Substitutions in a minibinder against a putative nitroreductase

An arginine on a loop near the N-terminus is the landmark of this site, one of several basic residues on this face of a putative NAD(P)H nitroreductase from Gammaproteobacteria. All structures and changes in binding described here were computed, and none was checked by measurement.

Target: MDALQLLLNRHSNPRLNEPAPAGEQLETIFKAGLRAPDHAGLTPWEFIVFEGEQRQLLGDILANATAAKGNDAEAIEGARKAPLRAPMVITVVAKVTEHDKVPRLEQELSAGCALLSMQMAAQALGFNGIWRTGWFAFDRGVHSELGLKEQDQIVGFLYLGTPQKDLRKVTEHEIAPFVRYFGQ

Starting binder, 72 residues: MTAIERLLALFEKVKHMPAEEAAAIFQRELEEILADAEAGPEPEDDKSLLRDMLKDFKNNEGDVYQVMGYFN

In silico complex, binder last:
């Protein structure tokens, strides 16, 4: 498998069926995440895995948060069912510690890089996923039910599974609007 | 225009709008795209994707920016 082809063709897929990654392939996905750049070696991440029936536990957490906002029953049930859309959901957490040299932003970026690397490893293995966030990632009720500390941050929910069908062509961006050569 | 082409154009239309305005326009126009697709010759996979997207949008409090990720 060509590493540049993986990087240039990285894409999300929301249509995720069984099987989820398992065994040696899942171990490889986690190991890829653990290669993320990490200032001072703080390992500022935690991967909370929901698979099989345990996805319903995450759904209940999201539903509780939705109910606490005063939303209606339709919204609550929608939130309850959201994790069931993929055979595996990994909540990726930045485990933030106060540090004289490593600011919070860098620790959160490290966890985000771990999430991205896991998604790319999954794609390289014939799976795929989608990195979702939304207000749930910032909700204190969700954090509390997951046992997170006050300073921790969910950087995303990585949905993983077997894509039933390849999605559309990868969108190419022109480079020039995003690149500036300083002093020219 | 295919249903997917209309959807991508709709994403471009709303992506820089204020969130409340974007949500209202997106919901209305996605429902129109889906209704037209259901009545026409669009591939079943595309109809299914549009249905999932509308449900996902509603379940995320009208967060259009989350469902744009389907094509990222």
């Amino acid at each position: 498998m060509d590493a540049l082809q993986l990087l240039l063709n990285r894409h999300s897929n929301p249509r995720l069926n069984e099987p989820a990654p398992a065994g040696e392939q899942l171990e490889t996905i986690f190991k890829a995440g653990l290669r993320a750049p990490d200032h001072a070696g703080l390992t500022p991440w935690e991967f909370i895995v929901f698979e099989g029936e345990q996805r319903q536990l995450l759904g209940d957490i999201l539903a509780n948060a939705t109910a606490a906002k005063g939303n209606d029953a339709e919204a609550i049930e929608g939130a309850r069912k959201a994790p069931l859309r993929a055979p595996m959901v990994i909540t990726v957490v930045a485990k933030v510690t106060e540090h004289d040299k490593v600011p919070r932003l860098e620790q959160e970026l490290s966890a985000g890089c771990a999430l991205l690397s896991m998604q790319m490893a999954a794609q390289a293995l014939g799976f795929n996923g989608i990195w979702r966030t939304g207000w749930f990632a910032f909700d204190r009720g969700v954090h509390s039910e997951l046992g997170l500390k006050e300073q921790d941050q969910i950087v995303g929910f990585l949905y993983l599974g077997t894509p039933q069908k390849d999605l559309r062509k990868v969108t190419e961006h022109e480079i020039a609007p995003f690149v500036r050569y300083f002093g020219q | 225009m295919t249903a997917i082409e209309r959807l991508l154009a709709l994403f471009e239309k709303v992506k820089h709008m204020p969130a409340e305005e974007a949500a209202a326009i997106f919901q209305r126009e996605l429902e129109e795209i889906l209704a037209d697709a259901e009545a026409g010759p669009e591939p079943e996979d595309d109809k299914s994707l549009l249905r999932d997207m509308l449900k996902d949008f509603k379940n995320n409090e009208g967060d259009v920016y989350q469902v744009m990720g389907y094509f990222n």

That arginine is the target's R15. The binder met it with helix 3, while helix 4 and the tail lay against the target's loops around P14 and T133. Each round modified the template, meaning the best design so far. Substituted residues are always the binder's, and the partners they touch are the target's.

Round 1 made Y70W in helix 4, where the tyrosine rested on P14 and hydrogen-bonded to R85. The substitution was predicted to be helpful and entered the template. Tryptophan gave up the hydrogen bond but lay against both P14 and R15, so a broader aromatic face probably suited the proline ring and arginine stem.

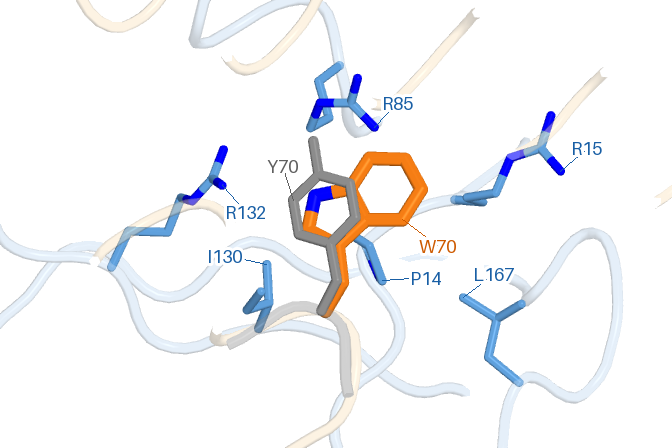
Y70W near the target's P14, R15 and R85, with the old side chain gray, the new one orange and target residues blue. The close-ups each come from a single predicted structure, whose polar contacts are dashed; the discussion ignores those that don't recur across predictions.

Round 2 combined D52W, G69F and F71I. D52 in helix 3 formed salt bridges with R15 and R85; in helix 4, G69 grazed S12 and I130, and F71 had no consistent partner. The variant scored far below the template and could not be placed reliably on the target. Losing two salt bridges was a plausible cause, though any of the three changes could have contributed.

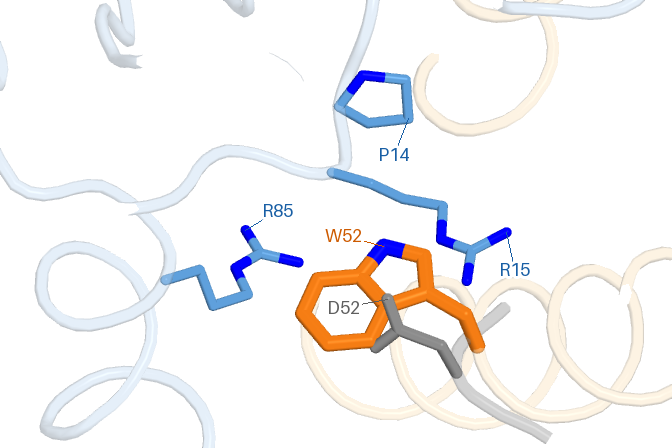
D52W with the target's P14, R15 and R85.

Round 3 tried Q66E in helix 4. The glutamine hydrogen-bonded to T133 and, through its own backbone, to R132. This was predicted to be harmful. Glutamate gained a salt bridge with R132 and a hydrogen bond to the G134 backbone, while losing the backbone bond to R132. The contacts did not clearly explain the decline.

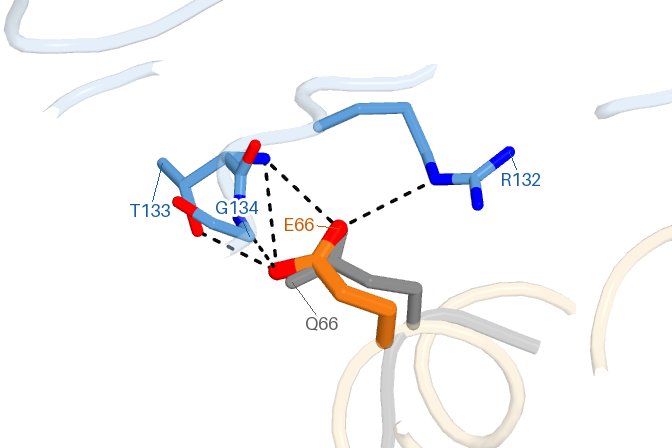
Q66E with the target's R132, T133 and G134.

Round 4 brought L49F, Q66I and F71M. L49 in helix 3 lightly touched R15 and L167, Q66 bonded to R132 and T133, and F71 lacked a regular contact. The set scored below the template. The binder shifted, putting F49 on P14 and R15, I66 on G134 and M71 on P14. New packing apparently did not repay the lost polar contacts, including those to T133 and the bridge from binder D45 to K165.

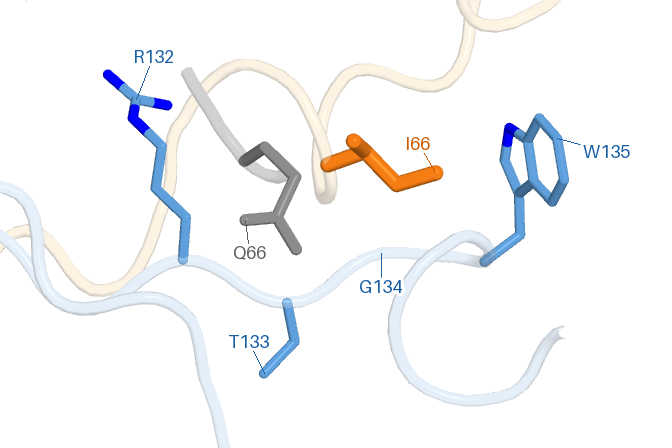
Q66I beside the target's loop from R132 to W135.

In round 5, G69R replaced the glycine that brushed S12 and I130. It was predicted to be harmless but no improvement, so glycine stayed. Arginine packed against I130 and W131 and hydrogen-bonded to S12, W131 and T133. Perhaps the cost of adding positive charge to a basic site offset those contacts.

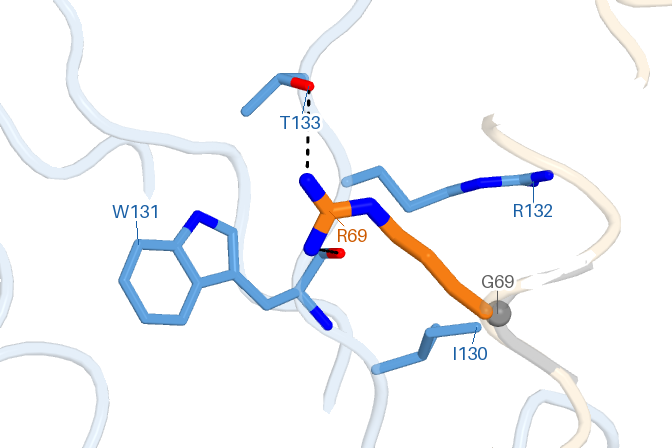
G69R with the target's I130, W131, R132 and T133.

Round 6 tested F71R, at a phenylalanine still without a steady target partner. The prediction was that this would be very harmful, and no dependable binding pose emerged. Lost contacts could not explain it. The ring may have supported the binder's own structure, or arginine may have been repelled by the basic surroundings.

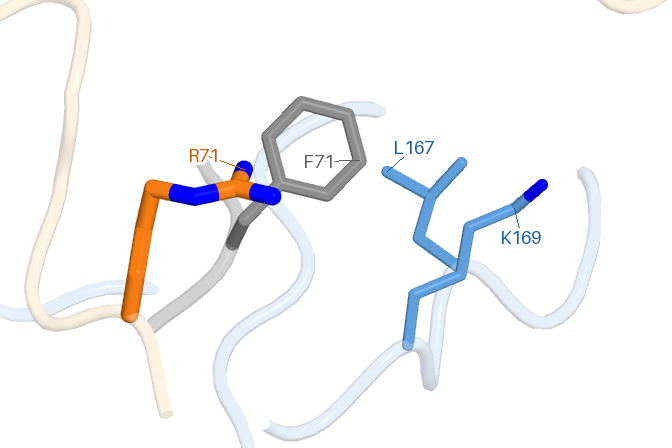
F71R overlaid on the template's pose, near the target's L167 and K169.

Round 7 made S48D, L49I and N59D, all in helix 3. S48 hydrogen-bonded to R15, L49 skimmed R15 and L167, and N59 sat against G78. Together they scored above the template and were carried forward. I49 packed against R15 and L167, while D48 only grazed R15, and D59 just reached G78 and A79. Closer packing or extra negative charge could have helped, but neither was tested alone.

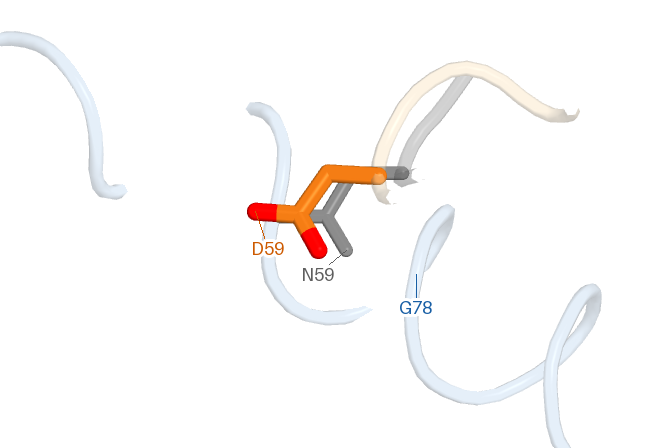
N59D next to the target's G78.

Round 8 joined I49E, D52I and Q66E. I49 lay on R15 and L167, D52 bridged R15 and R85, and Q66 bonded to the T133 backbone. The result scored far below the template, with no trustworthy pose. Putting charge at a packing position and a hydrocarbon at a salt-bridging one likely mismatched both.

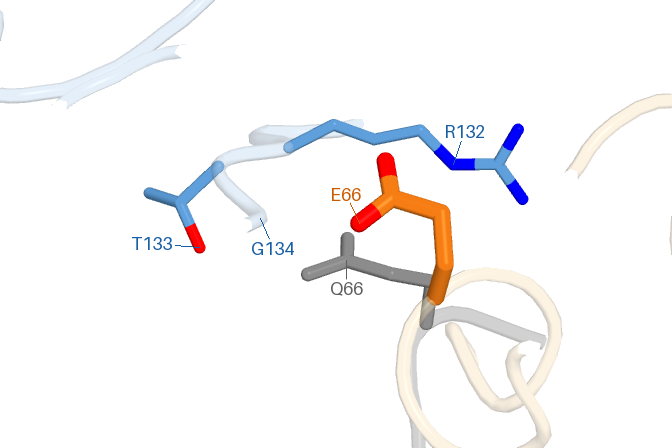
Q66E overlaid on the template's pose, with the target's R132, T133 and G134.

Round 9 took Q66E alone, again replacing a glutamine bonded to the T133 backbone. This time it was predicted to be harmless, with no gain, and the template stood. Glutamate packed and hydrogen-bonded along T133 and G134. Unlike in round 3, there was no backbone bond to R132 to lose, which may explain the difference. Its neutrality also pointed to the other two substitutions as the trouble in round 8.

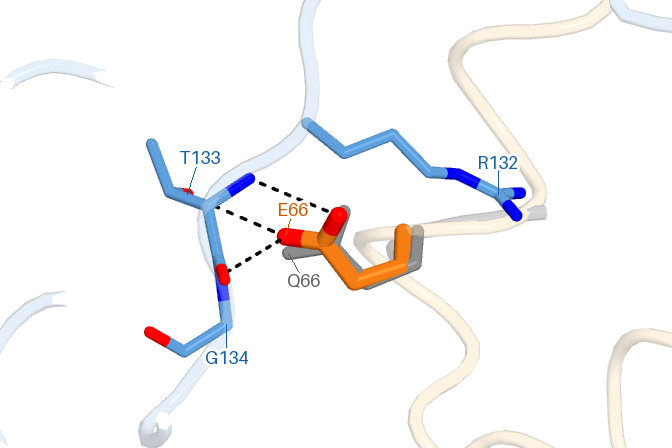
Q66E against the target's R132, T133 and G134.

Round 10 applied D48Q, D56W and F71L. D48 was just in reach of R15, D56 in helix 3 formed salt bridges with R85 and R132, and F71 now rested on L167. The combination was predicted to be strongly harmful, and its placement was uncertain. Removing two acids and shrinking residue 71 offered several possible causes that could not be separated.

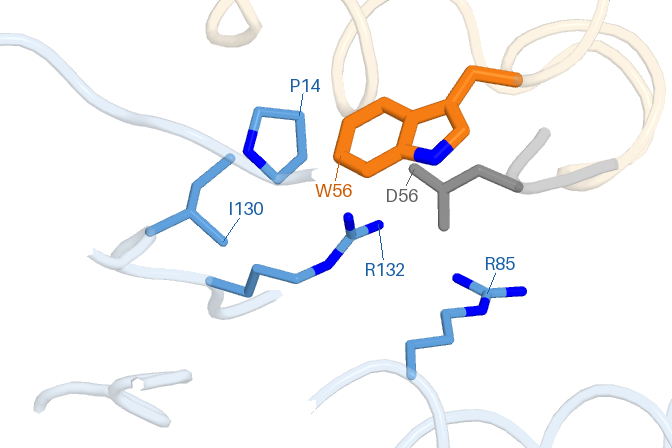
D56W among the target's P14, R85, I130 and R132.

Round 11 introduced D45Y, D59E and W70F. D45 in helix 3 paired with K165, D59 lay at the edge of G78 and A79, and W70 covered P14, R15 and L167. This design scored far below the template. The binder repositioned, with Y45 against R15, Q164 and K165, F70 over at W131 and T133, and E59 near the like-charged E74. The D52–R85 and D56–R132 bridges broke, which probably added to the cost.

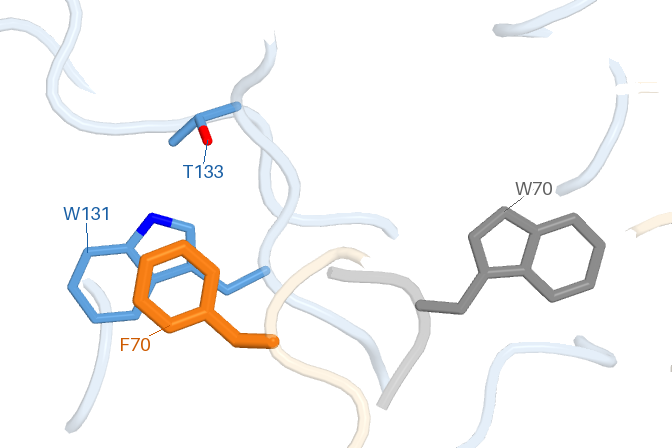
W70F near the target's W131 and T133, with the old binder overlaid on the new pose.

Round 12 made E61L in the loop after helix 3, where glutamate hydrogen-bonded to the target's N71 and W135 and touched A75. It scored about level with the template and was not kept. Leucine packed on the target's T66, A75 and W135, and binder Q66 gained packing on T133 as I49 left R15. Nonpolar contact seemed an even trade for the hydrogen bonds.

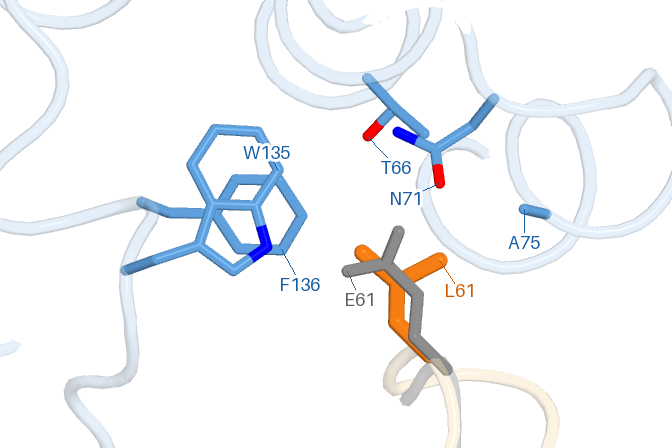
E61L with the target's T66, N71, A75 and W135.

Round 13 grouped D45A, E61R and N72L. D45 paired with K165, E61 contacted the target's N71, A75 and W135, and the terminal N72 made several hydrogen bonds with R10 and S12. A large drop in binding was predicted. In a shifted pose, A45 hardly reached K165, R61 touched only A75, and L72 kept just a backbone bond to R10. Losing polar anchors while gaining positive charge was the likely problem.

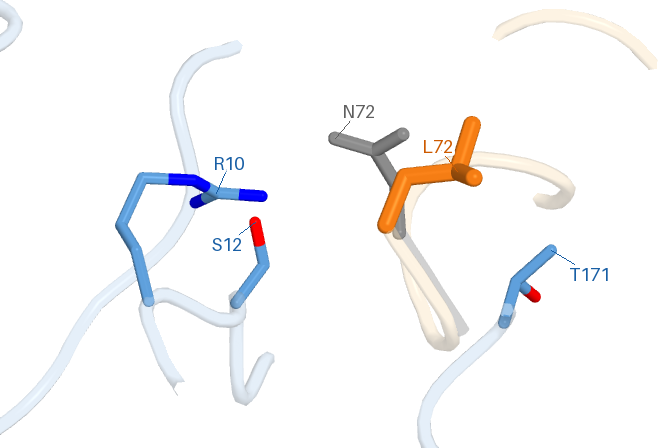
N72L with the target's R10, S12 and T171.

Round 14 tried F71N, replacing the ring that lay on L167. It scored far below the template and yielded no credible pose. Since asparagine is uncharged, repulsion could not account for both this and F71R. The shared loss of a large hydrophobic side chain was a better explanation.

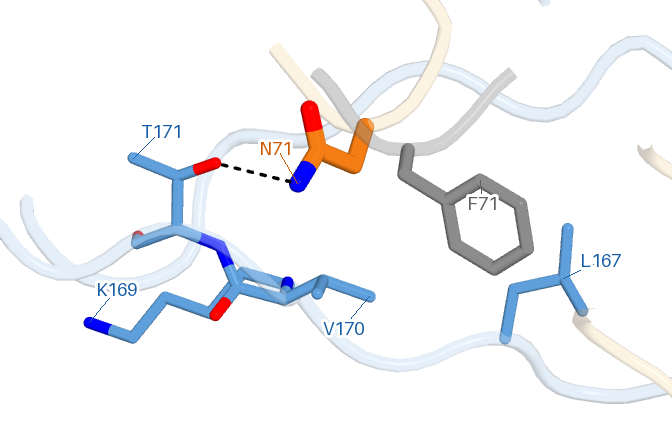
F71N near the target's L167, K169, V170 and T171.

Round 15 made D56E, lengthening the acid that bridged R85 and R132. This conservative substitution was predicted to be very harmful. Glutamate kept both bridges, but elsewhere binder D52 lost R85, I49 lost R15, and E61 lost its bond to W135. One extra methylene apparently disturbed the spacing its neighbors needed.

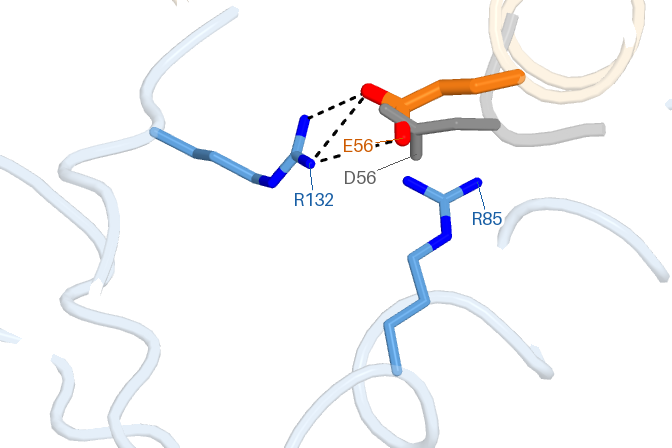
D56E with the target's R85 and R132.

Round 16 combined K55E, E61G and Q66E. K55 in helix 3 had no lasting contact, E61 touched the target's N71, A75 and W135, and Q66 bonded to the T133 backbone. The trio was predicted to be helpful and became the template. E55 formed a salt bridge with K81, G61 made no regular contact, and E66 bonded along T133 and G134. Binder D45 lost its packing on K165 but kept the bridge. The charge reversal at 55 was an attractive explanation, though never isolated.

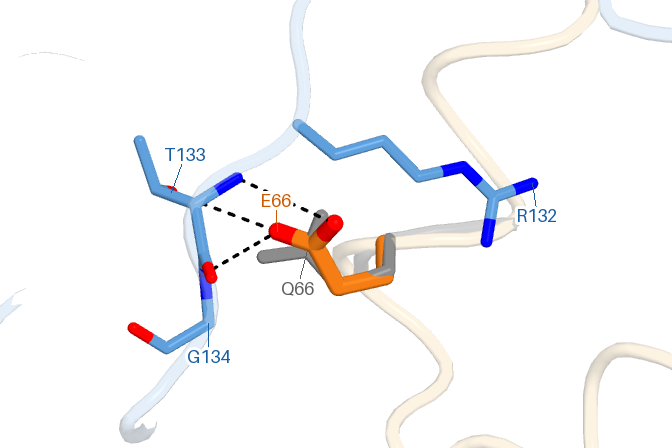
Q66E alongside the target's R132, T133 and G134.

Round 17 made L8F, D52N and D59E. L8 in helix 1 leaned on R168, D52 bridged R15 and R85, and D59 sat on G78, now also pairing with K81. The variant scored far below the template, without a reliable pose. Asparagine resembles aspartate but lacks its charge, so the D52 bridges were again a suspect, although D52 was never changed alone.

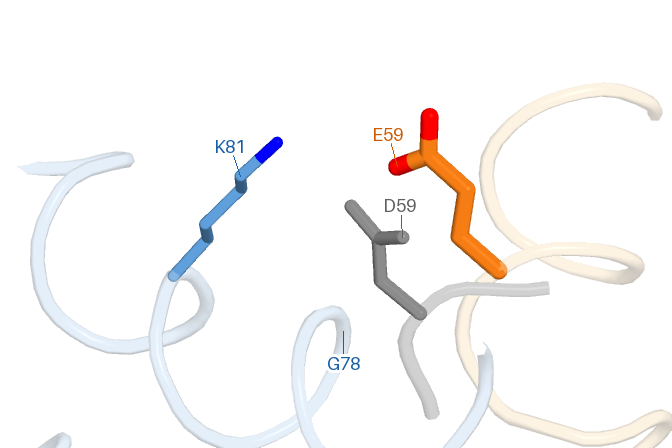
D59E with the target's G78 and K81.

Round 18 applied D56I, F71Q and N72S. D56 bridged R85 and R132, F71 packed on L167 and R168, and N72 bonded to R10 and S12. These were predicted to be severely harmful together. The binder moved: I56 merely packed on R85, Q71 grazed R10 and S12, and S72 kept one backbone bond to R10. Binder W70 left P14 and R15, and E55 lost K81, suggesting that the replaced residues had helped hold the whole interface in register.

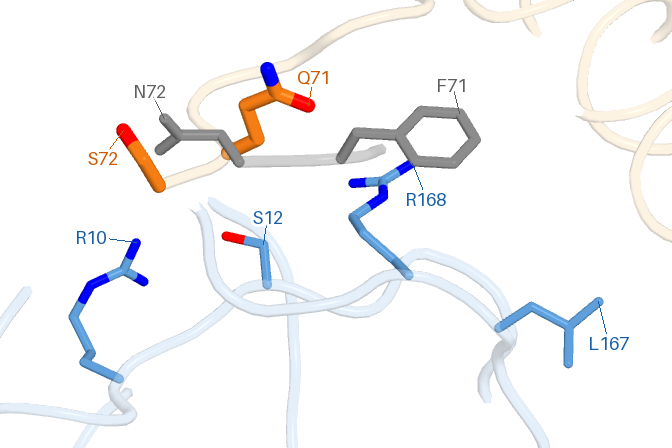
N72S and F71Q with the target's R10, S12, L167 and R168.

The best design overall came from round 16 and carried S48D, L49I, K55E, N59D, E61G, Q66E and Y70W. It scored far above the starting binder, and its interface was predicted with confidence.

Final binder: MTAIERLLALFEKVKHMPAEEAAAIFQRELEEILADAEAGPEPEDDKDILRDMLEDFKDNGGDVYEVMGWFN

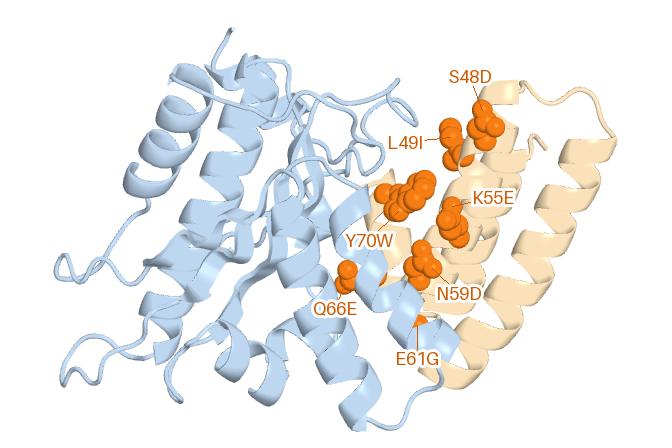
The final complex, with the target pale blue, the binder pale orange and side chains that differ from the start as orange spheres.

For this target, the predictions favor an acidic helix 3 facing the basic residues: D52 against R15 and R85, D56 against R85 and R132, E55 and D59 against K81, and D45 against K165. Length appears to matter as well as charge, particularly at 56, where aspartate scored far above glutamate.

They also favor hydrophobic packing beside those charges, with W70 and I49 on the patch formed by the target's P14, R15 and L167, F71 on L167 and R168, and L8 on R168. Polar residues at 66 and 72 supply hydrogen bonds to the T133 and R10–S12 loops, while positions 61 and 69 look more tolerant. The models argue against removing the aspartates at 52 and 56, making residue 71 polar, or trusting a substitution merely because it adds contacts.